User: A binder lying along a target strand has to satisfy its backbone hydrogen bonds while suiting the greasy and charged side chains around it. How does a 66-residue minibinder manage that on this molecular chaperone from Gammaproteobacteria?

Target: MNEFLKCGLFLSLLAPTVSQAIGINSMIEFAERGEGKFTINNNDGYRQFIHVAISSLDVENGKILKKPYTRDNIDQWDLTLRPAKTVIDSGLQKDFKVQYEPKNTDNKESDKYYQLTFAPTPYFSGKEKVKQVMQVAVGFASIFVVPAEKDQPLNYNVTYNQDHIQLKNNGDSYVRAYFNACEDTVKGEERKQCSKVVYALAGRDLRVSLPPEMTKQGKINAEFSTHYSTYEKTVTLTKGQTIRS

Starting binder: MKKRIVIIDFEVSPIKDDNYLSQKPNKILRVVLINPKKKKIKEIIKEIKKILKENGLEVYEVKVKE

Backbone model:
Amino acid sequence: MNEFLKCGLFLSLLAPTVSQAIGINSMIEFAERGEGKFTINNNDGYRQFIHVAISSLDVENGKILKKPYTRDNIDQWDLTLRPAKTVIDSGLQKDFKVQYEPKNTDNKESDKYYQLTFAPTPYFSGKEKVKQVMQVAVGFASIFVVPAEKDQPLNYNVTYNQDHIQLKNNGDSYVRAYFNACEDTVKGEERKQCSKVVYALAGRDLRVSLPPEMTKQGKINAEFSTHYSTYEKTVTLTKGQTIRS
Amino acid sequence: MKKRIVIIDFEVSPIKDDNYLSQKPNKILRVVLINPKKKKIKEIIKEIKKILKENGLEVYEVKVKE
Repeated sequence: MNEFLKCGLFLSLLAPTVSQAIGINSMIEFAERGEGKFTINNNDGYRQFIHVAISSLDVENGKILKKPYTRDNIDQWDLTLRPAKTVIDSGLQKDFKVQYEPKNTDNKESDKYYQLTFAPTPYFSGKEKVKQVMQVAVGFASIFVVPAEKDQPLNYNVTYNQDHIQLKNNGDSYVRAYFNACEDTVKGEERKQCSKVVYALAGRDLRVSLPPEMTKQGKINAEFSTHYSTYEKTVTLTKGQTIRS
Repeated sequence: MKKRIVIIDFEVSPIKDDNYLSQKPNKILRVVLINPKKKKIKEIIKEIKKILKENGLEVYEVKVKE
């Protein structure tokens, strides 16, 4: 019978009023001089053993293709993480430092993308009886971006549909898109209900789901920028409209 | 003498499409099985995918490690 599993899964994923067992400071980080950092907080009442997995990311036909780091491709690893495994005691946090170490053949004129997966790993001491047959834990998959040395020009198609925006980034640099449908009277945290920031990696064809407060509006302001802000553009989208850079 | 540990990771988003790089990271639901029966692994994967879909969650990837 899977009723216990259903309850546990539902509470872990859908109960926002419960403190997270672990928390992460950022969904995406950008390298500076090949370096970056993610911070994991342990908000549980017991220590957590954290293991981190790395995948490089390619973008093919508008979609992300993940290539995990394995023993079979260790010669292709150009990203290191310190630590890759650690213990985080209750109430404490740990920094995970990321370092890009380019291979001689790496292209400095294109972005490189990675996914880092932070997840609790079971720990069994040699003296404990293991009577549990299943454990469930929650972790996070975050993105690390090594930007190209120079921004490349904007090249996008953006369409405002009924309940989403379709954003196709045909350019060679990732694009930060800020979609705003807030009225001028909306201030502070309430603006998060009517605005959204997304990152469209180079080559991505991205479906951006809109919160209901944004879909009520007939117009959405869109601000596009590259990593170093070398290229910026602001446009106004109306439902059914496609705008090209 | 030998423990068989199987780790099943589900990469999950509350967003119908891979609005992957919005303001929240995808979550990893990690299921750890100890000495699972051969068919149990496939049954658990199928059931968890069903539960996630019924609750409006998208499963981007399932990884099994032994």

Model: The binder's second strand pairs with the target from Val133 to Ala141, while its helix lies against a target helix. Every structure and binding outcome here is computed rather than measured. Each variant is built on, and compared with, the best design so far, the incumbent.

User: Binder loop residue Asp17 grazes target Arg207. Binder Arg30, on the pairing strand, touches target Ala119 and hydrogen-bonds to Pro120, Thr121 and Ala137. Should I worry about Asp17 to Glu with Arg30 to Phe?

Model: Yes, binding is predicted to worsen, so the starting design stays. No reliable pose emerges. Phenylalanine cannot make arginine's side-chain hydrogen bonds, which may matter, though either change could be responsible.

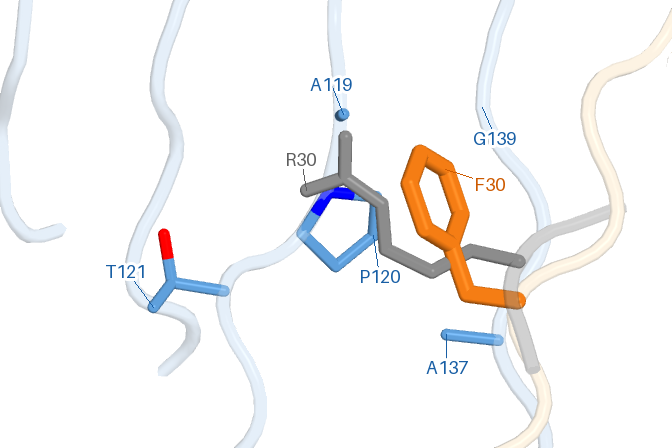
Arg30 to Phe near target Ala119, Pro120 and Thr121, with the old side chain gray, the new one orange and target residues blue. The close-ups each come from a single predicted structure, whose polar contacts are dashed; a bond that most other predictions lack is treated as absent in the text.

User: Binder Val32 pairs with target Gln135 and touches Pro122, while Glu61, on the binder's third strand, forms a salt bridge with target Lys66. How do Val32 to Glu and Glu61 to Lys affect the bound state?

Model: It is predicted to be greatly destabilised, and both are dropped. The variant cannot be placed with confidence. Plausibly, one change puts a charge against a nonpolar ring and the other turns attraction into repulsion.

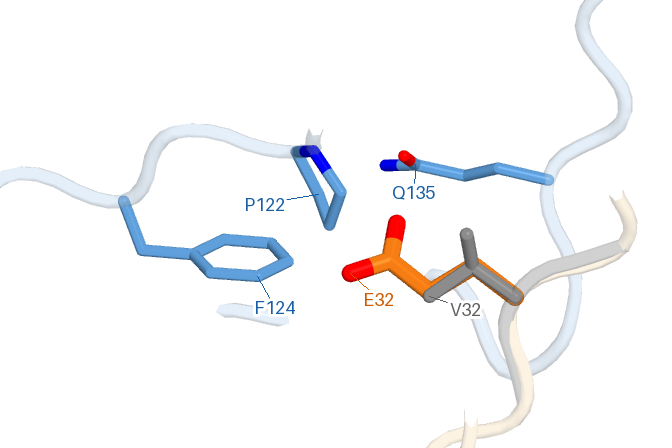
Val32 to Glu, overlaid on the earlier design's pose, with target Pro122, Phe124 and Gln135.

User: On the binder's pairing strand, Ile28 sits against target Thr117, Gly139, Phe140 and Ala141, and Arg30 bonds to target Pro120 and Thr121. Is binding impaired by Ile28 to Gln with Arg30 to Leu?

Model: Yes, severely, in the prediction, so neither is kept. The binding geometry is uncertain, but the pair probably sacrifices both nonpolar packing and hydrogen bonds.

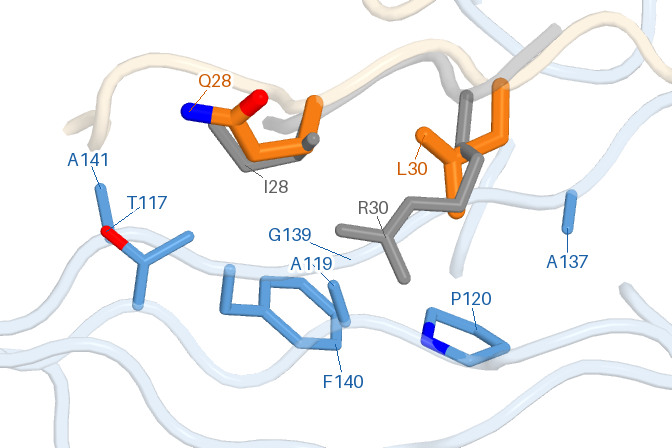
Ile28 to Gln and Arg30 to Leu, with target Thr117, Pro120, Gly139 and Ala141.

User: Binder loop residue Ser22 touches target Val198, and binder Val32 rests on target Pro122. Would Ser22 to Gly with Val32 to Thr lose grip?

Model: No, the predicted grip tightens, and this becomes the incumbent. Gly22 has no lasting contact, while Thr32 keeps valine's partners, as suits its similar branched shape. Binder Ile7 gains target Pro122, though binder Lys27 and Arg30 lose target Val138 and Ala119, respectively. Glycine may relax the loop, but neither change is tested alone.

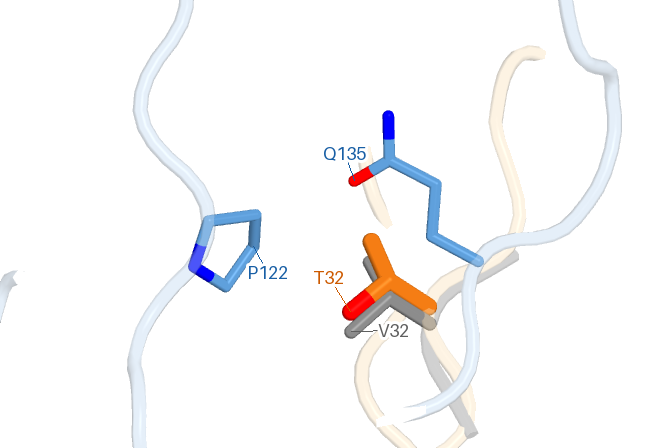
Val32 to Thr beside target Pro122 and Gln135.

User: On the pairing strand, binder Lys27 now touches target Phe140, and binder Leu29 touches target Val136. Are Lys27 to Pro and Leu29 to Ser likely to reinforce the interaction?

Model: No, it is predicted to be badly undermined, and the incumbent stands. Without a dependable pose, I can only infer that proline distorts the strand, or that serine is too small and polar to replace leucine.

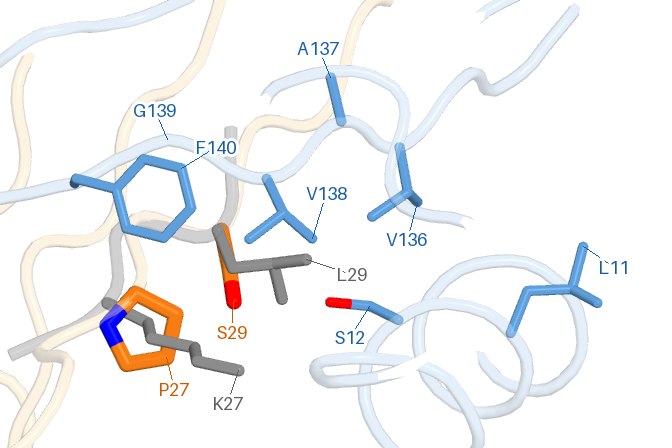
Leu29 to Ser and Lys27 to Pro, with target Val136, Val138 and Phe140.

User: Glu43, in the binder's helix, has no steady partner, and Lys63, in its third strand, brushes target Pro68. Might Glu43 to Trp with Lys63 to Ala wreck binding?

Model: No, predicted binding is about the same, and the incumbent stays. Neither new residue holds on to the target, although binder Arg30 regains target Ala119. A large side chain seems to add little without a partner.

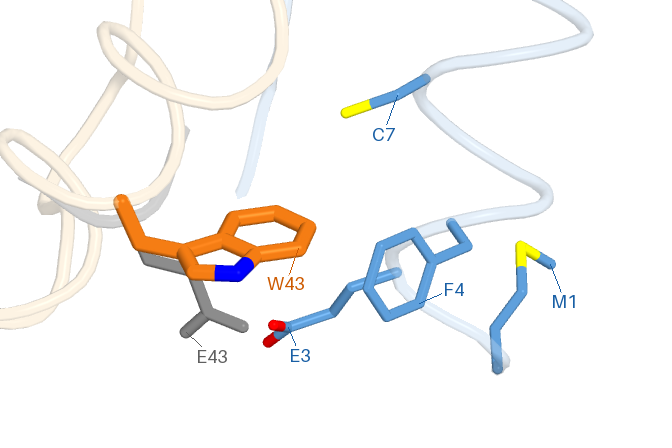
Glu43 to Trp, with target Met1, Glu3, Phe4 and Cys7.

User: In the binder's loop, Gln23 touches target Lys196 and hydrogen-bonds to the Val197 backbone, while Pro25 lies on target Met27. What do Gln23 to Ala and Pro25 to Ala do to the bound state?

Model: The modelled complex is stabilised, and both carry forward. Ala25 keeps Met27, whereas Ala23 gives up glutamine's contacts. The contacts do not explain this gain.

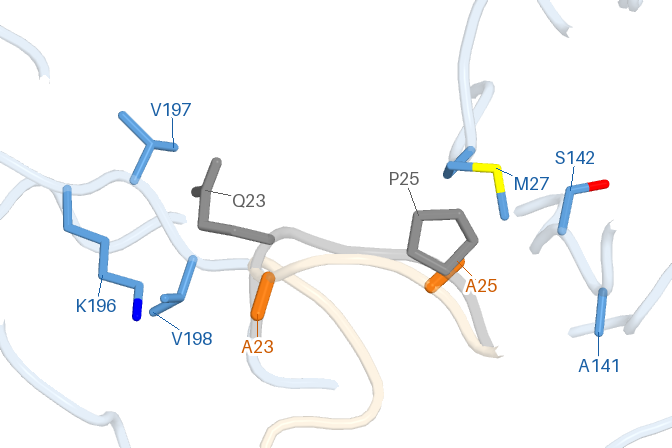
Gln23 to Ala and Pro25 to Ala, with target Met27, Lys196 and Val197.

User: Binder Asp17 skims target Lys196, Arg207 and Ser209, and binder Thr32 touches target Pro122. Do Asp17 to Tyr and Thr32 to Gln impair binding?

Model: Yes, predicted binding is impaired, so both are discarded. Tyr17 settles against target Leu206 and Arg207, but Gln32 loses Pro122, keeping only its backbone bond to Gln135. Binder Lys63 also nears the like-charged target Lys66. Position 32 may need a compact, branched side chain.

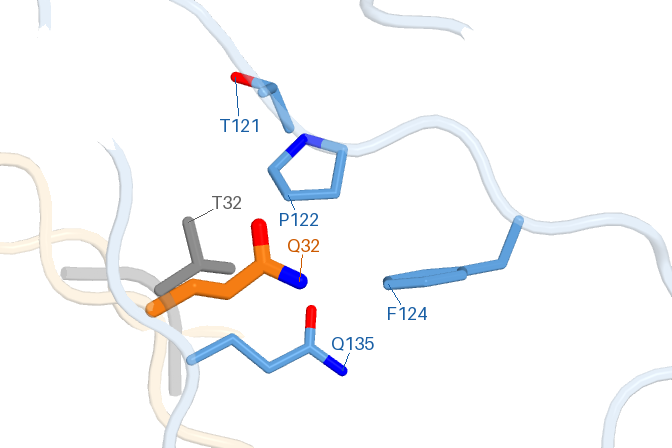
Thr32 to Gln near target Pro122, Phe124 and Gln135.

User: Binder Ala25 touches target Met27. Ile34, ending the binder's pairing strand, nestles among target Phe124, Val130 and Val133. Would Ala25 to Leu with Ile34 to Glu loosen the grip?

Model: Yes, it is expected to loosen sharply, and neither is retained. Leu25 loses Met27, and Glu34 keeps only the backbone bond to Val133. Contacts appear elsewhere, but a carboxylate probably suits this greasy patch poorly, and leucine may be too bulky for the loop.

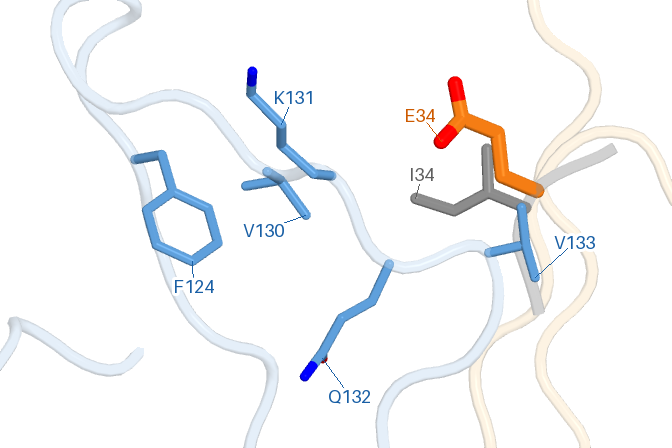
Ile34 to Glu, with target Phe124, Val130 and Val133.

User: In the binder's loop, Asn19 lightly meets target Leu206, Arg207 and Val208, and Leu21 grazes target Ile28, Val198 and Tyr199. Is the interaction reinforced by Asn19 to Glu with Leu21 to Thr?

Model: No, the prediction has it undermined, leaving the incumbent in place. Glu19 just reaches target Val197 and Val198, and Thr21 rests against target Ile28. These shifts offer no clear cause.

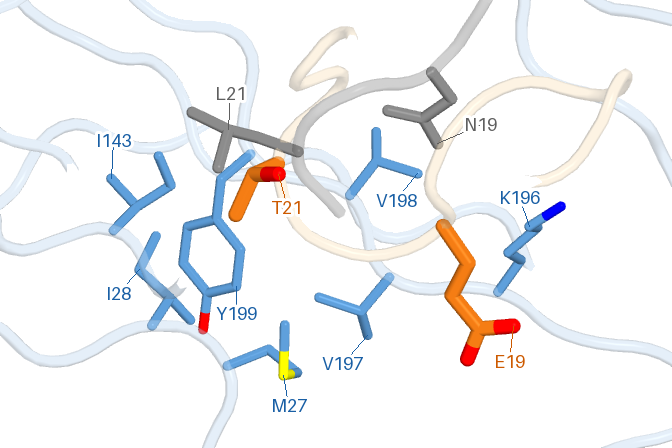
Leu21 to Thr and Asn19 to Glu, with target Ile28, Val197, Val198 and Tyr199.

User: Ile7, on the binder's first strand, touches target Pro122, and binder Ile28 contacts target Thr117, Gly139 and Ala141. Should Ile7 to Asn with Ile28 to Trp worry me?

Model: Yes, binding is predicted to be far worse, and both are rejected. No trustworthy pose results. Tryptophan may overfill the space that isoleucine fits, while asparagine may weaken the packing on Pro122.

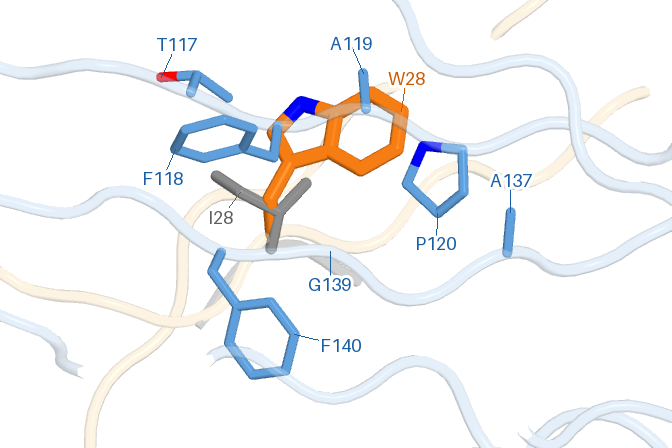
Ile28 to Trp, with target Thr117, Ala119, Gly139 and Phe140.

User: Binder loop residue Asp18 forms a salt bridge with target Arg204, and binder Ile28 still covers target Thr117, Gly139 and Ala141. How would you characterise the bound state after Asp18 to Gln and Ile28 to Ser?

Model: Strongly destabilised, by prediction, so the incumbent holds. The new contacts are uncertain. Losing the charge pair, the hydrophobic bulk or both could account for it.

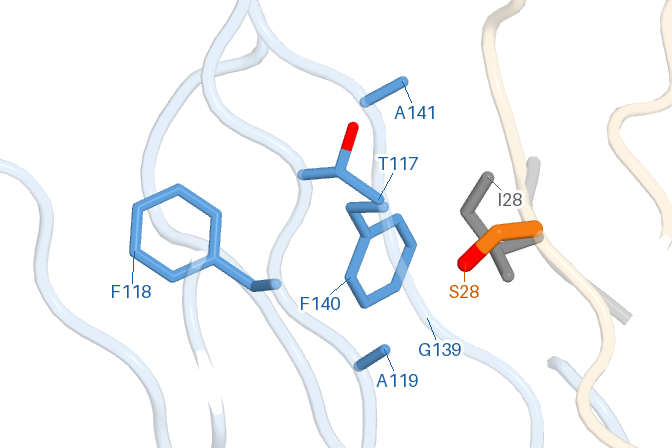
Ile28 to Ser, with target Thr117, Gly139 and Ala141.

User: Binder Lys27 now only brushes target Val138 and Gly139, and Pro36, in the binder loop after the pairing strand, has no regular contact. Is binding impaired by Lys27 to Tyr with Pro36 to Phe?

Model: Not at all; predicted binding is enhanced, making this the incumbent. Tyr27 lies against target Phe140, and Phe36 against target Gln132 and Val133. Aromatic packing at either end of the strand plausibly outweighs binder Ile34 losing target Val130 and binder Lys63 approaching target Lys66, though each ring's share is unknown.

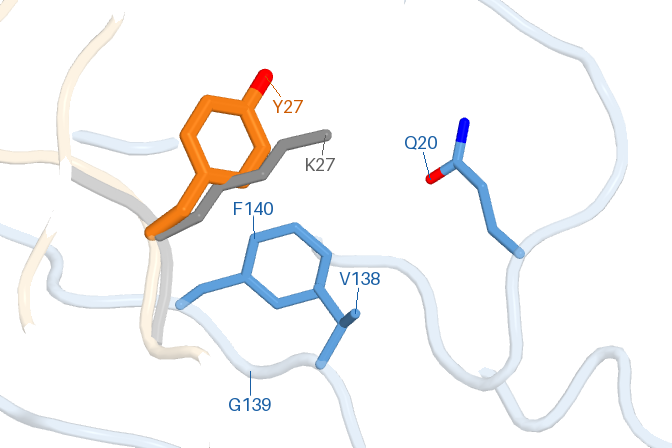
Lys27 to Tyr beside target Val138, Gly139 and Phe140.

User: Binder Arg30 hydrogen-bonds to the target backbone at Pro120 and Ala137, and binder Glu61 pairs with target Lys66. Would Arg30 to Tyr with Glu61 to Tyr lose grip?

Model: Yes, the computed grip loosens greatly, so neither stays. Tyr30 touches target Ala119, Pro120, Ala137 and Gly139 but loses the bond to Pro120, and Tyr61 finds no partner. Binder Glu11 also loses its bond to target Gln115. Added packing apparently cannot replace these polar links.

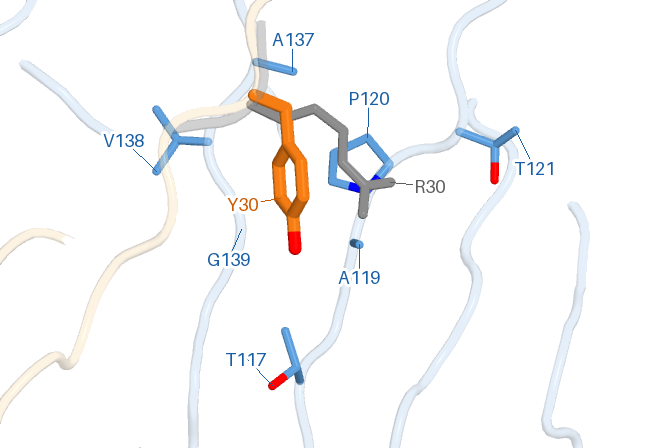
Arg30 to Tyr, with target Ala119, Pro120, Ala137 and Gly139.

User: Binder Ile28 lies over target Thr117, Gly139 and Ala141, and binder Phe36 on target Gln132 and Val133. Are Ile28 to Thr and Phe36 to Leu likely to reinforce the interaction?

Model: No, it is expected to be heavily undermined, and the incumbent remains. Thr28 keeps just its backbone bond to Gly139, Leu36 hardly reaches Val133, and binder Glu11 loses target Lys66 and Gln115. Strand pairing seems insufficient without side-chain packing.

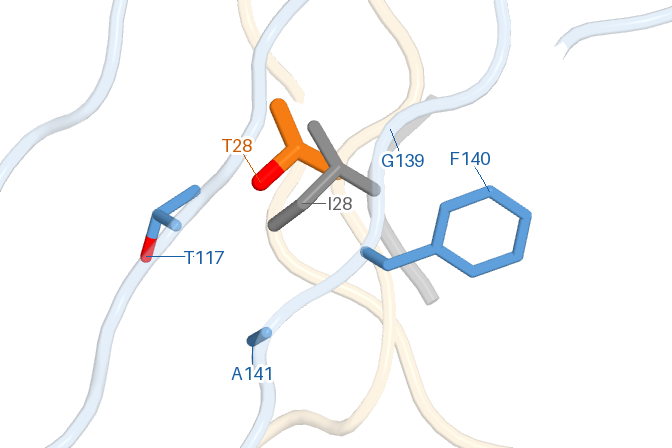
Ile28 to Thr, with target Thr117, Gly139, Phe140 and Ala141.

User: Neither Lys24 in the binder's loop nor Leu57 in its third strand currently keeps a target contact. Should I fear for binding with Lys24 to Gly and Leu57 to Tyr?

Model: No, binding is predicted to improve, and both are kept. The Gly24 backbone hydrogen-bonds to target Gln115, Tyr57 meets target Leu13, and binder Asn19 gains a bond to target Arg204. Glycine's flexibility, tyrosine's longer reach or both may be responsible.

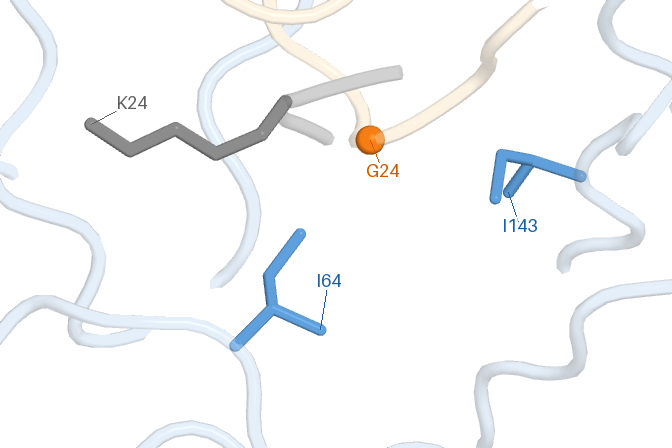
Lys24 to Gly, with the old binder overlaid on the new pose, near target Ile64 and Ile143.

User: Which design is best overall?

Model: This incumbent, predicted to bind far better than the start, with a confidently modelled interface. It carries Ser22 to Gly, Gln23 to Ala, Lys24 to Gly, Pro25 to Ala, Lys27 to Tyr, Val32 to Thr, Pro36 to Phe and Leu57 to Tyr.

Final binder: MKKRIVIIDFEVSPIKDDNYLGAGANYILRVTLINFKKKKIKEIIKEIKKILKENGYEVYEVKVKE

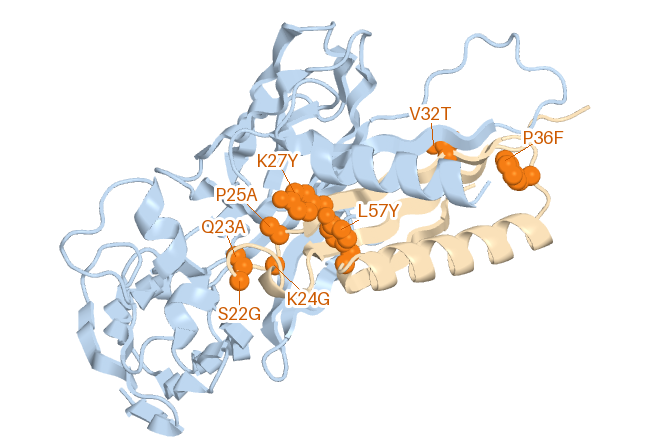
The whole final complex, with the target pale blue, the binder pale orange and side chains that differ from the start as orange spheres.

User: What does this target want from a binder?

Model: Since the changes all come in pairs, preferences at single positions are inferences. The predictions favor a strand at binder positions 26 to 34 that pairs with the target's backbone and carries hydrophobic Ile28, Leu29 and Ile34, plus a compact, branched residue at 32. They also favor aromatics at binder positions 27, 36 and 57, against target Phe140, Val133 and Leu13, and small residues across binder positions 22 to 25. The polar links that appear worth keeping are binder Arg30 with target Pro120, binder Glu11 and Glu61 with target Lys66, and binder Asp18 with target Arg204.

On the binder, the predictions argue against polar or oversized residues at 28, proline in the pairing strand, glutamate at 32 or 34, and trading Arg30 for a greasy or aromatic side chain, even one that touches more of the target.